Single swaps in a nanobody against a Streptomyces DUF2171 domain-containing protein

The target is a DUF2171 domain-containing protein from Streptomyces, and the binder is a nanobody.

Target sequence: MAAEQPTMLSHGKLPWPRETLVIDTVSERTGHLVGVIEERTKEGGKVVSRQAFMRPEGGGIEWDVPLERIKRVTEADKA

Starting nanobody: QVQLVETGGGLVQAGGSLRLSCAASGNISSIDIMGWFRQAPGKQRELVAAIFSGGSAKYADSVKGRFTISRDNTKGSVYLQMNSLKPEDTAVYYCAAIVSGGPSDDWDYWGRGTQVTVSS

In silico complex, binder last:
Amino acid sequence: MAAEQPTMLSHGKLPWPRETLVIDTVSERTGHLVGVIEERTKEGGKVVSRQAFMRPEGGGIEWDVPLERIKRVTEADKA
Amino acid sequence: QVQLVETGGGLVQAGGSLRLSCAASGNISSIDIMGWFRQAPGKQRELVAAIFSGGSAKYADSVKGRFTISRDNTKGSVYLQMNSLKPEDTAVYYCAAIVSGGPSDDWDYWGRGTQVTVSS
């Protein structure tokens, strides 16, 4: 769904310290959490999305997924 | 310790272009994220574009297709090419950086800002 109303970006609070090892529970890809970027409506400040950004182990292009998809490895491993 | 210095602001007619530059100095190898913010009088400061050290970039919807952020990790520089400028782009533009190992949930370092004024 395309966002038709005006929005702005802001920094978002990280749920864990920067560089925490996390896993995307859908793709099972792991990486180090480096940022959260929020999109909010300009009028009313409603959060439209929160995207978590991860750096791959060994470097490379960062990827992002919705924040709710990631978990800290210590919470998600050893199943 | 990182210092950020913006250049390239100025007065331009609507429809025109400007290129902002931000030079980082100090411990530039620690910089993970660089970005451009802007703040117009009476408005909240907003993130315009951000770029990660690996090259991933995100843009505010209001500038997509018109602005391009780029980064030179070896120089510690970040740039904002602003095309098709509109009066609503008028603001002070700030360069900002997040460094690795920082405890902050906010951006760690900020430049002093450069004024961009777009006249109709």

Every structure and every outcome below is computed, not measured in a lab. Residues are numbered sequentially along each chain.

Step 1 is I98M, in CDR3 of the starting nanobody, which serves as the first template ("template" here means the best design so far). The swap is predicted to leave binding about where it was, so the template stays. I98 packs against the target's R18, while M98 packs against the target's H11 instead. Both side chains are greasy and similar in size, which probably explains why one contact can stand in for the other. Elsewhere, the binder's F52 picks up G35, and the S56 side chain gains a hydrogen bond to the backbone of E62, yet neither moves the prediction.

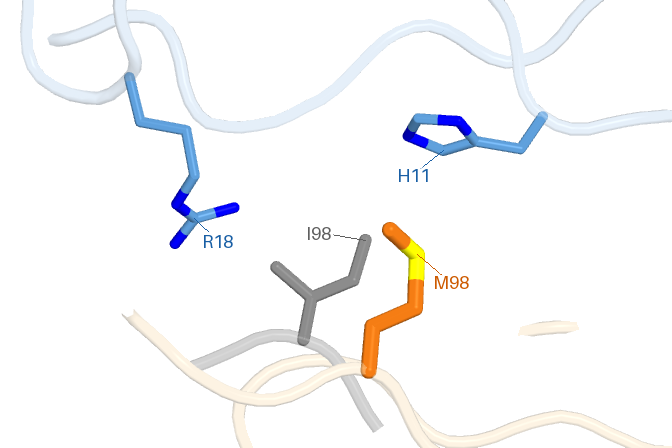
Close-up of I98M, with the old side chain in gray, the new one in orange, and the target's H11 and R18 in blue. Only one of the repeated predictions is pictured each time, with dashes for its possible hydrogen bonds; the text follows the consensus of the predictions, so the two can differ.

Step 2 is G54P, in CDR2. It is predicted to weaken binding by a wide margin, and the template is kept. In the template, the backbone of G54 hydrogen-bonds to the target's E62. With P54 the model doesn't settle on a reliable placement, so there are no new contacts to compare. Proline is rigid and has no backbone NH to offer, so it is probably a poor replacement for a flexible glycine here.

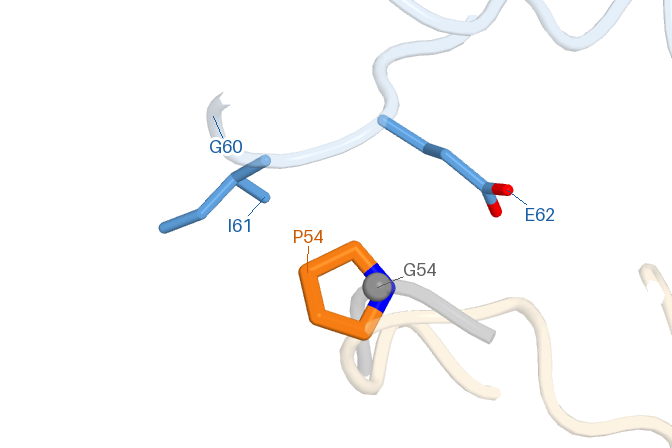
Close-up of G54P, with the target's G60, I61 and E62.

Step 3 goes back to the same glycine with G54T. Again the complex is predicted to be strongly destabilized, and the template doesn't change. The residue being replaced makes the same backbone hydrogen bond to E62, and T54 gives no dependable pose either. Threonine does have a backbone NH, so proline's special chemistry can't be the whole story. Any side chain at all may be too much at this spot.

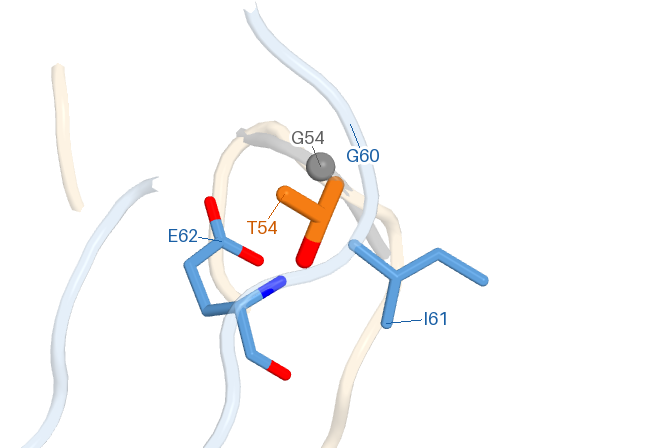
Close-up of G54T, the variant laid onto the earlier design's pose, with the target's G60, I61 and E62.

Step 4 is F52A, also in CDR2. Binding is predicted to weaken sharply, so the swap is dropped. F52 packs against four target residues: V34, I37, F53 and E62. A52 keeps only a methyl group, and the model no longer places the complex with any confidence. The likely reason is simple loss of greasy bulk against a mostly hydrophobic patch.

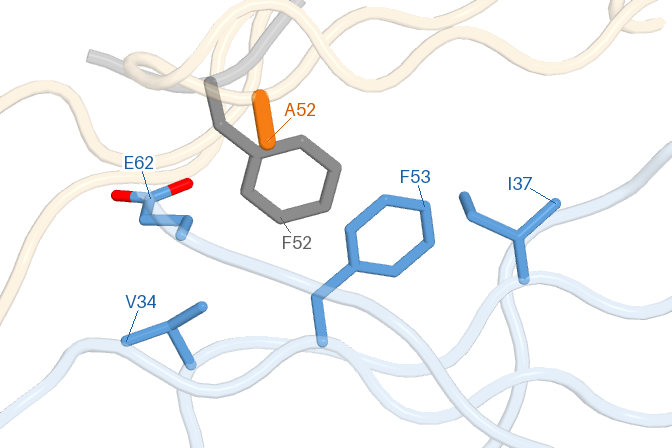
Close-up of F52A, with the target's V34, I37, F53 and E62.

Step 5 is G54N, a third replacement for that CDR2 glycine. It is predicted to destabilize the complex badly, and the template carries on as before. Asparagine is often tolerated in tight loops where glycine sits, and it is polar, but here it also leaves the model without a trustworthy pose. Proline, threonine and asparagine have little in common except that each is bigger than glycine, which fits the idea that there is no room to spare.

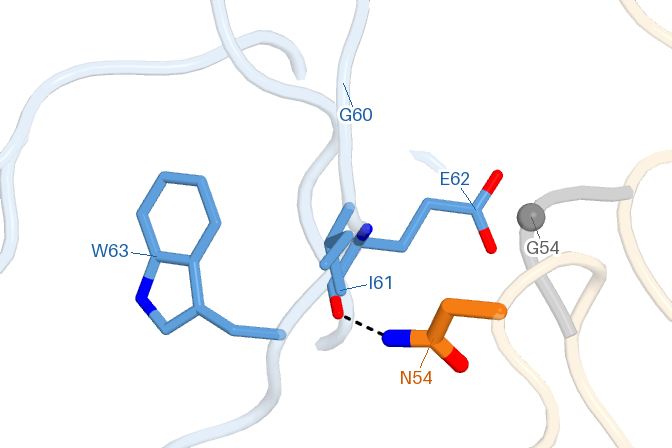
Close-up of G54N, with the target's G60, I61, E62 and W63.

Step 6 is G102E, in CDR3. No real change in binding is predicted, and the template stays. G102 only grazes the target's R18, and so does E102. A negative charge near an arginine sounds attractive on paper, but the model shows no salt bridge forming, which may be why the swap gains nothing.

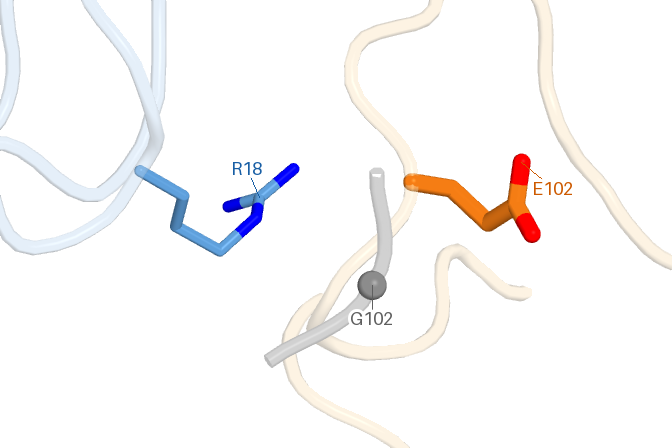
Close-up of G102E, with the target's R18.

Step 7 is S104P, a little further along CDR3. The prediction is a tie with the template, which is retained. S104 has no steady contact with the target, and P104 makes only slight contact with L14. Elsewhere, the S56 side chain gains a hydrogen bond to the backbone of E62, while F52 loses its packing on I37. A residue that does so little at the interface probably has little to lose or gain.

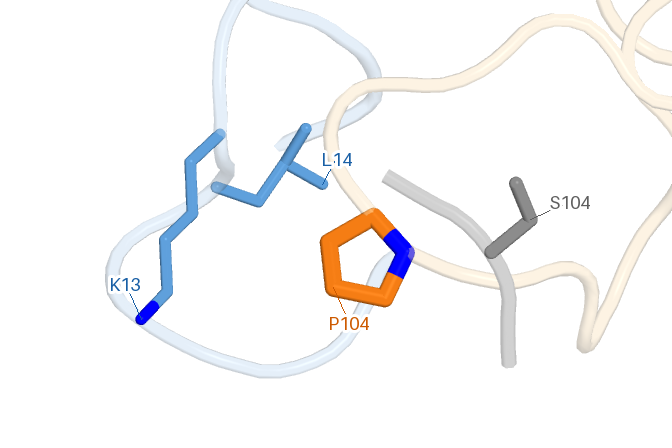
Close-up of S104P, the old binder laid onto the new pose, with the target's K13 and L14.

Step 8 is F52L, back at the CDR2 phenylalanine. It is predicted to weaken binding clearly, though not as severely as alanine did, and the template holds. Leucine is still greasy and fairly large, but it lacks the flat aromatic ring that packs on V34, I37, F53 and E62, and the model finds no firm pose for it. Hydrophobicity alone doesn't seem to be enough here.

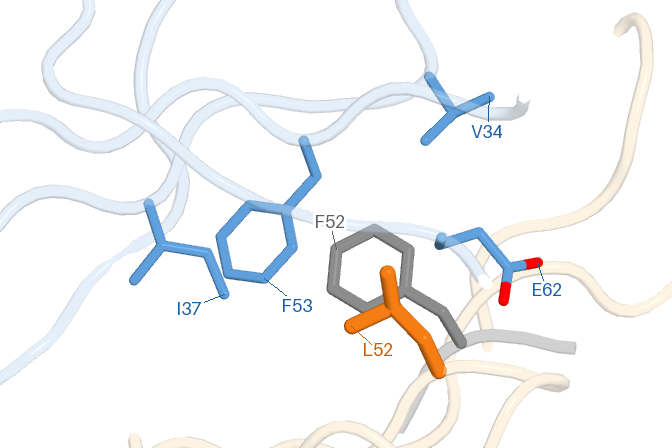
Close-up of F52L, with the target's V34, I37, F53 and E62.

Step 9 is S53Q, next door in CDR2. This swap is predicted to strengthen binding, so S53Q is carried forward in a new template. On paper it looks like a loss: S53 hydrogen-bonds to the target's E62, while Q53 makes only light contact with E62 and R55. F52 also gains G35, and the S56 side chain gains a bond to the backbone of E62, but the same two gains came with I98M and didn't help there. The contacts don't really explain the improvement. A longer polar side chain that can reach R55 is a reasonable guess.

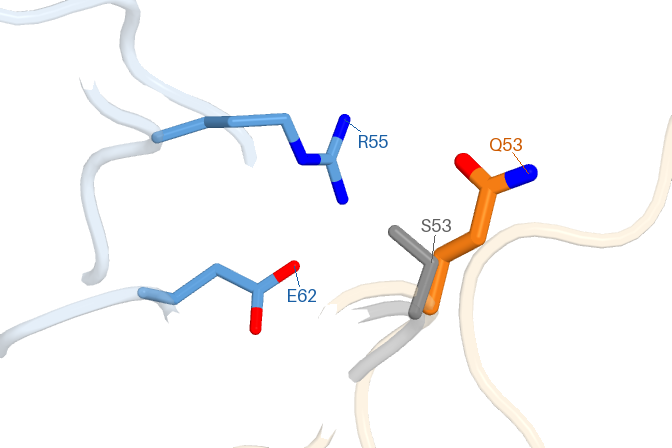
Close-up of S53Q, with the target's R55 and E62.

Step 10 is I33K, in CDR1. The complex is predicted to be heavily destabilized, and the S53Q template stays. I33 sits lightly against the target's H11, R18 and V34. K33 puts a positive charge in that neighborhood, near an arginine and a valine, and the pose becomes unreliable. The charge is the likely problem, since neither neighbor welcomes it.

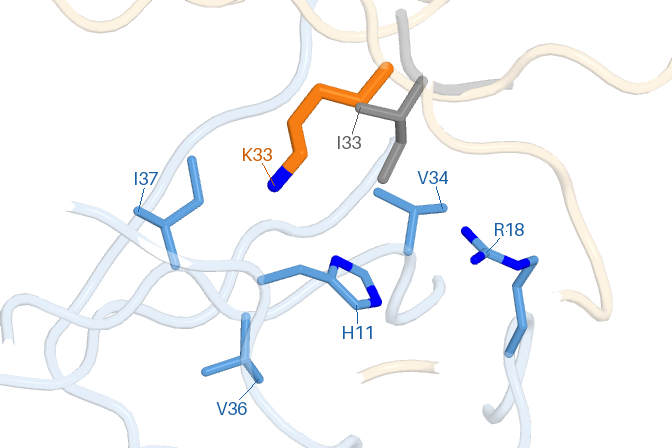
Close-up of I33K, with the target's H11, R18, V34, V36 and I37.

Step 11 is S56A, in CDR2. It is predicted to strengthen binding, and the template now carries S53Q + S56A. S56 packs on the target's E62 and bonds to it through both its backbone and its side chain. A56 gives up the side-chain bond but keeps the backbone one, still packs on E62, and adds packing on F53. A small nonpolar side chain probably suits the neighboring phenylalanine better than a hydroxyl does.

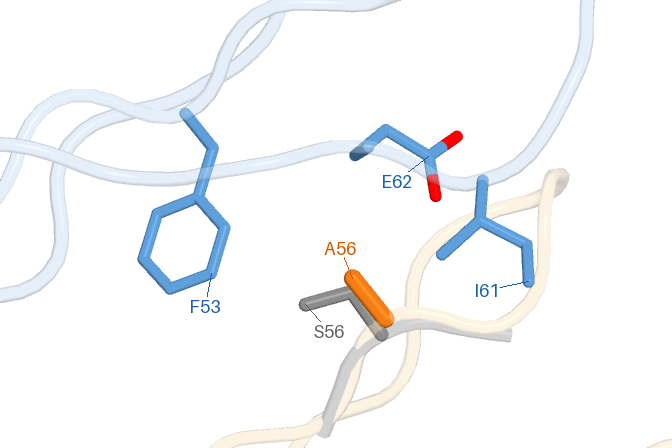
Close-up of S56A, with the target's F53, I61 and E62.

Step 12 is F52T. Binding is predicted to drop severely, so the template is unchanged. In this template F52 packs on V34, G35, F53 and E62. T52 is smaller and partly polar, and the model can't commit to a pose with it. Both differences probably count against it on this greasy surface.

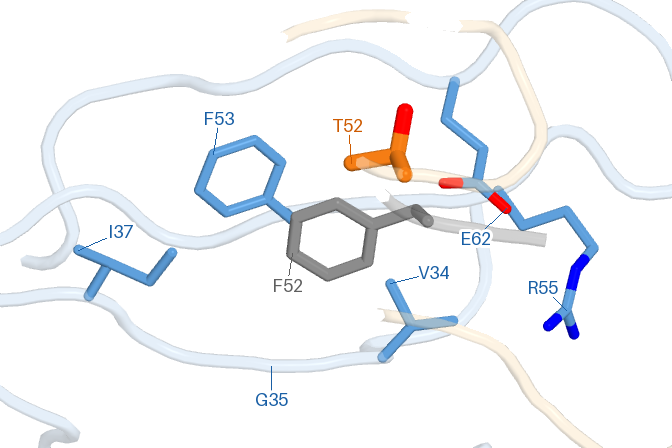
Close-up of F52T, with the target's V34, G35, I37, F53, R55 and E62.

Step 13 is I33Y, at the CDR1 position where lysine was tried. It is predicted to weaken binding, less drastically than lysine did, and the template remains. I33 lightly touches R18, V34 and G35, whereas Y33 packs on I37. That is a firmer contact than any it replaces, yet the design fares worse. The extra bulk may be poorly accommodated, though the contacts alone don't prove it.

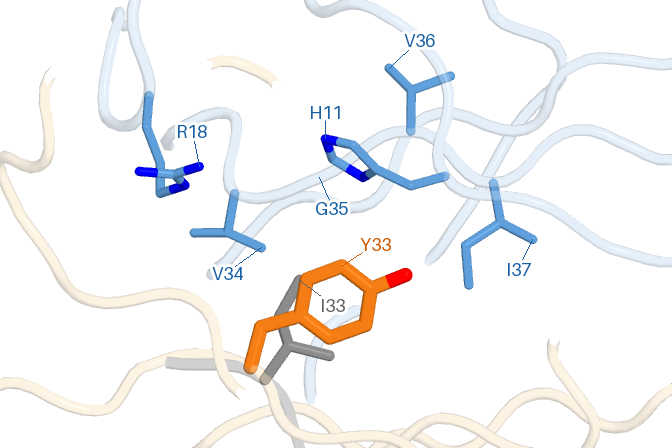
Close-up of I33Y, with the target's H11, R18, V34, G35, V36 and I37.

Step 14 is F52V. The prediction is a large loss of binding, and the template is kept. Valine is fully hydrophobic, so polarity can't be blamed this time. It is simply much smaller than phenylalanine and has no ring, and once more no confident placement comes out of the model.

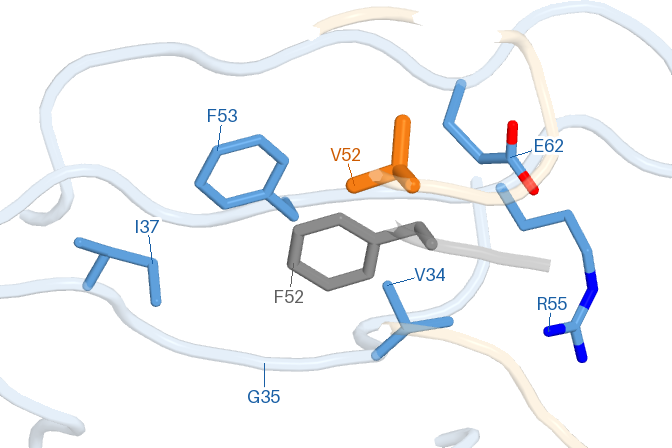
Close-up of F52V, with the target's V34, G35, I37, F53, R55 and E62.

Step 15 is D32E, in CDR1. It is predicted to stabilize the complex, and the template becomes S53Q + S56A + D32E. D32 forms salt bridges with the target's R18 and R55, despite sitting close to the like-charged E19. E32 keeps the R55 salt bridge and packs on R18 instead of bridging to it, with E19 still nearby. The contact list doesn't show a clear gain, but the same charge on a longer side chain seems to suit this arginine pair.

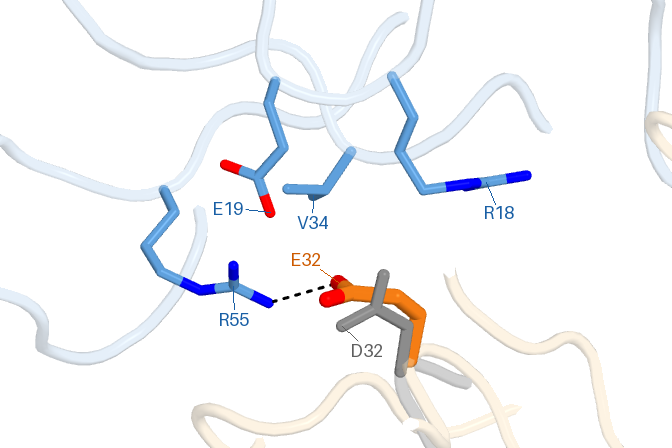
Close-up of D32E, with the target's R18, E19, V34 and R55.

Step 16 is W107F, in CDR3. Binding is predicted to stay about level, so the template isn't replaced. W107 packs on the target's H11, and F107 does the same, probably because either aromatic ring can cover the histidine. A few contacts appear elsewhere (E46 on M8, K58 on F53, and a backbone hydrogen bond from D105 to R18), with no predicted benefit.

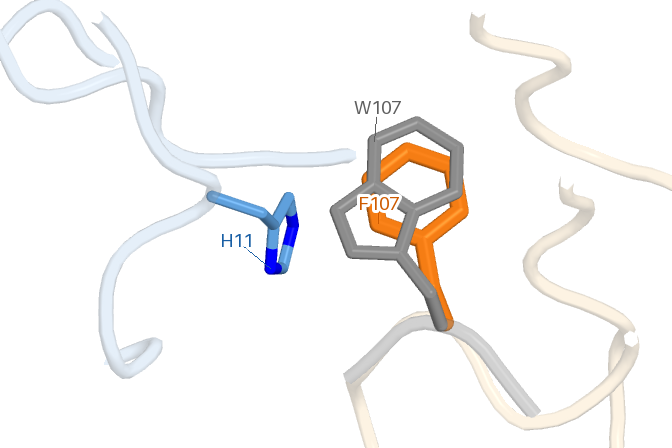
Close-up of W107F, with the target's H11.

Step 17 is A56Y, in CDR2. It is predicted to weaken binding greatly, and the template stands. A56 packs on F53 and E62 and makes a backbone hydrogen bond to E62. Y56 packs on F53, I61 and D64 and hydrogen-bonds to D64, but the backbone bond to E62 is gone. Farther away, E32 loses R18, Q44 loses M8 and L47 loses S10, while K58 gains F53. The large side chain probably disturbs more than it adds.

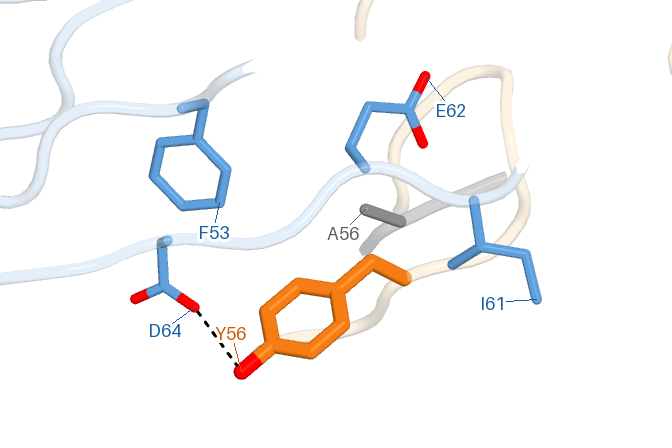
Close-up of A56Y, with the target's F53, I61, E62 and D64.

The overall best is therefore the template with S53Q + S56A + D32E, predicted to bind far more strongly than the starting nanobody.

Final nanobody: QVQLVETGGGLVQAGGSLRLSCAASGNISSIEIMGWFRQAPGKQRELVAAIFQGGAAKYADSVKGRFTISRDNTKGSVYLQMNSLKPEDTAVYYCAAIVSGGPSDDWDYWGRGTQVTVSS

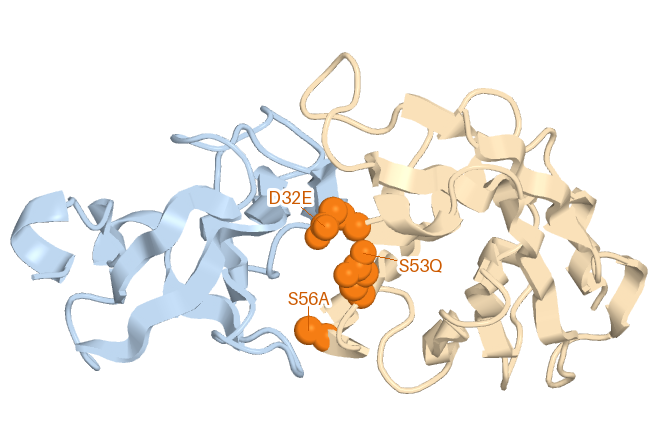
The whole final complex, target in pale blue and binder in pale orange, with the side chains that differ from the start as orange spheres.

So what does this target want from a binder? The predictions favor a CDR2 built around F52, packed on V34, G35, I37, F53 and E62. Keep the phenylalanine: alanine, valine, threonine and leucine all lose, with leucine losing least. Keep G54 bare, since all three side chains tried there are predicted to be very costly. At position 56, stay small. Alanine beats serine, and tyrosine fails despite its new contacts. At position 53, glutamine is favored over serine, and in the final model it packs on R55, though the reason for the gain is uncertain.

In CDR1, the predictions favor a negative charge at position 32 facing R18 and R55, with glutamate ahead of aspartate. Position 33 does best with isoleucine, so avoid lysine above all, and tyrosine too. CDR3 looks more forgiving: the single swaps tried at 98, 102, 104 and 107 change little, although 98 was only tested with another greasy residue and 107 only with another aromatic.

The broader lesson is that counting contacts is a poor guide here. S53Q is predicted to help while giving up a hydrogen bond, and A56Y is predicted to hurt while gaining one.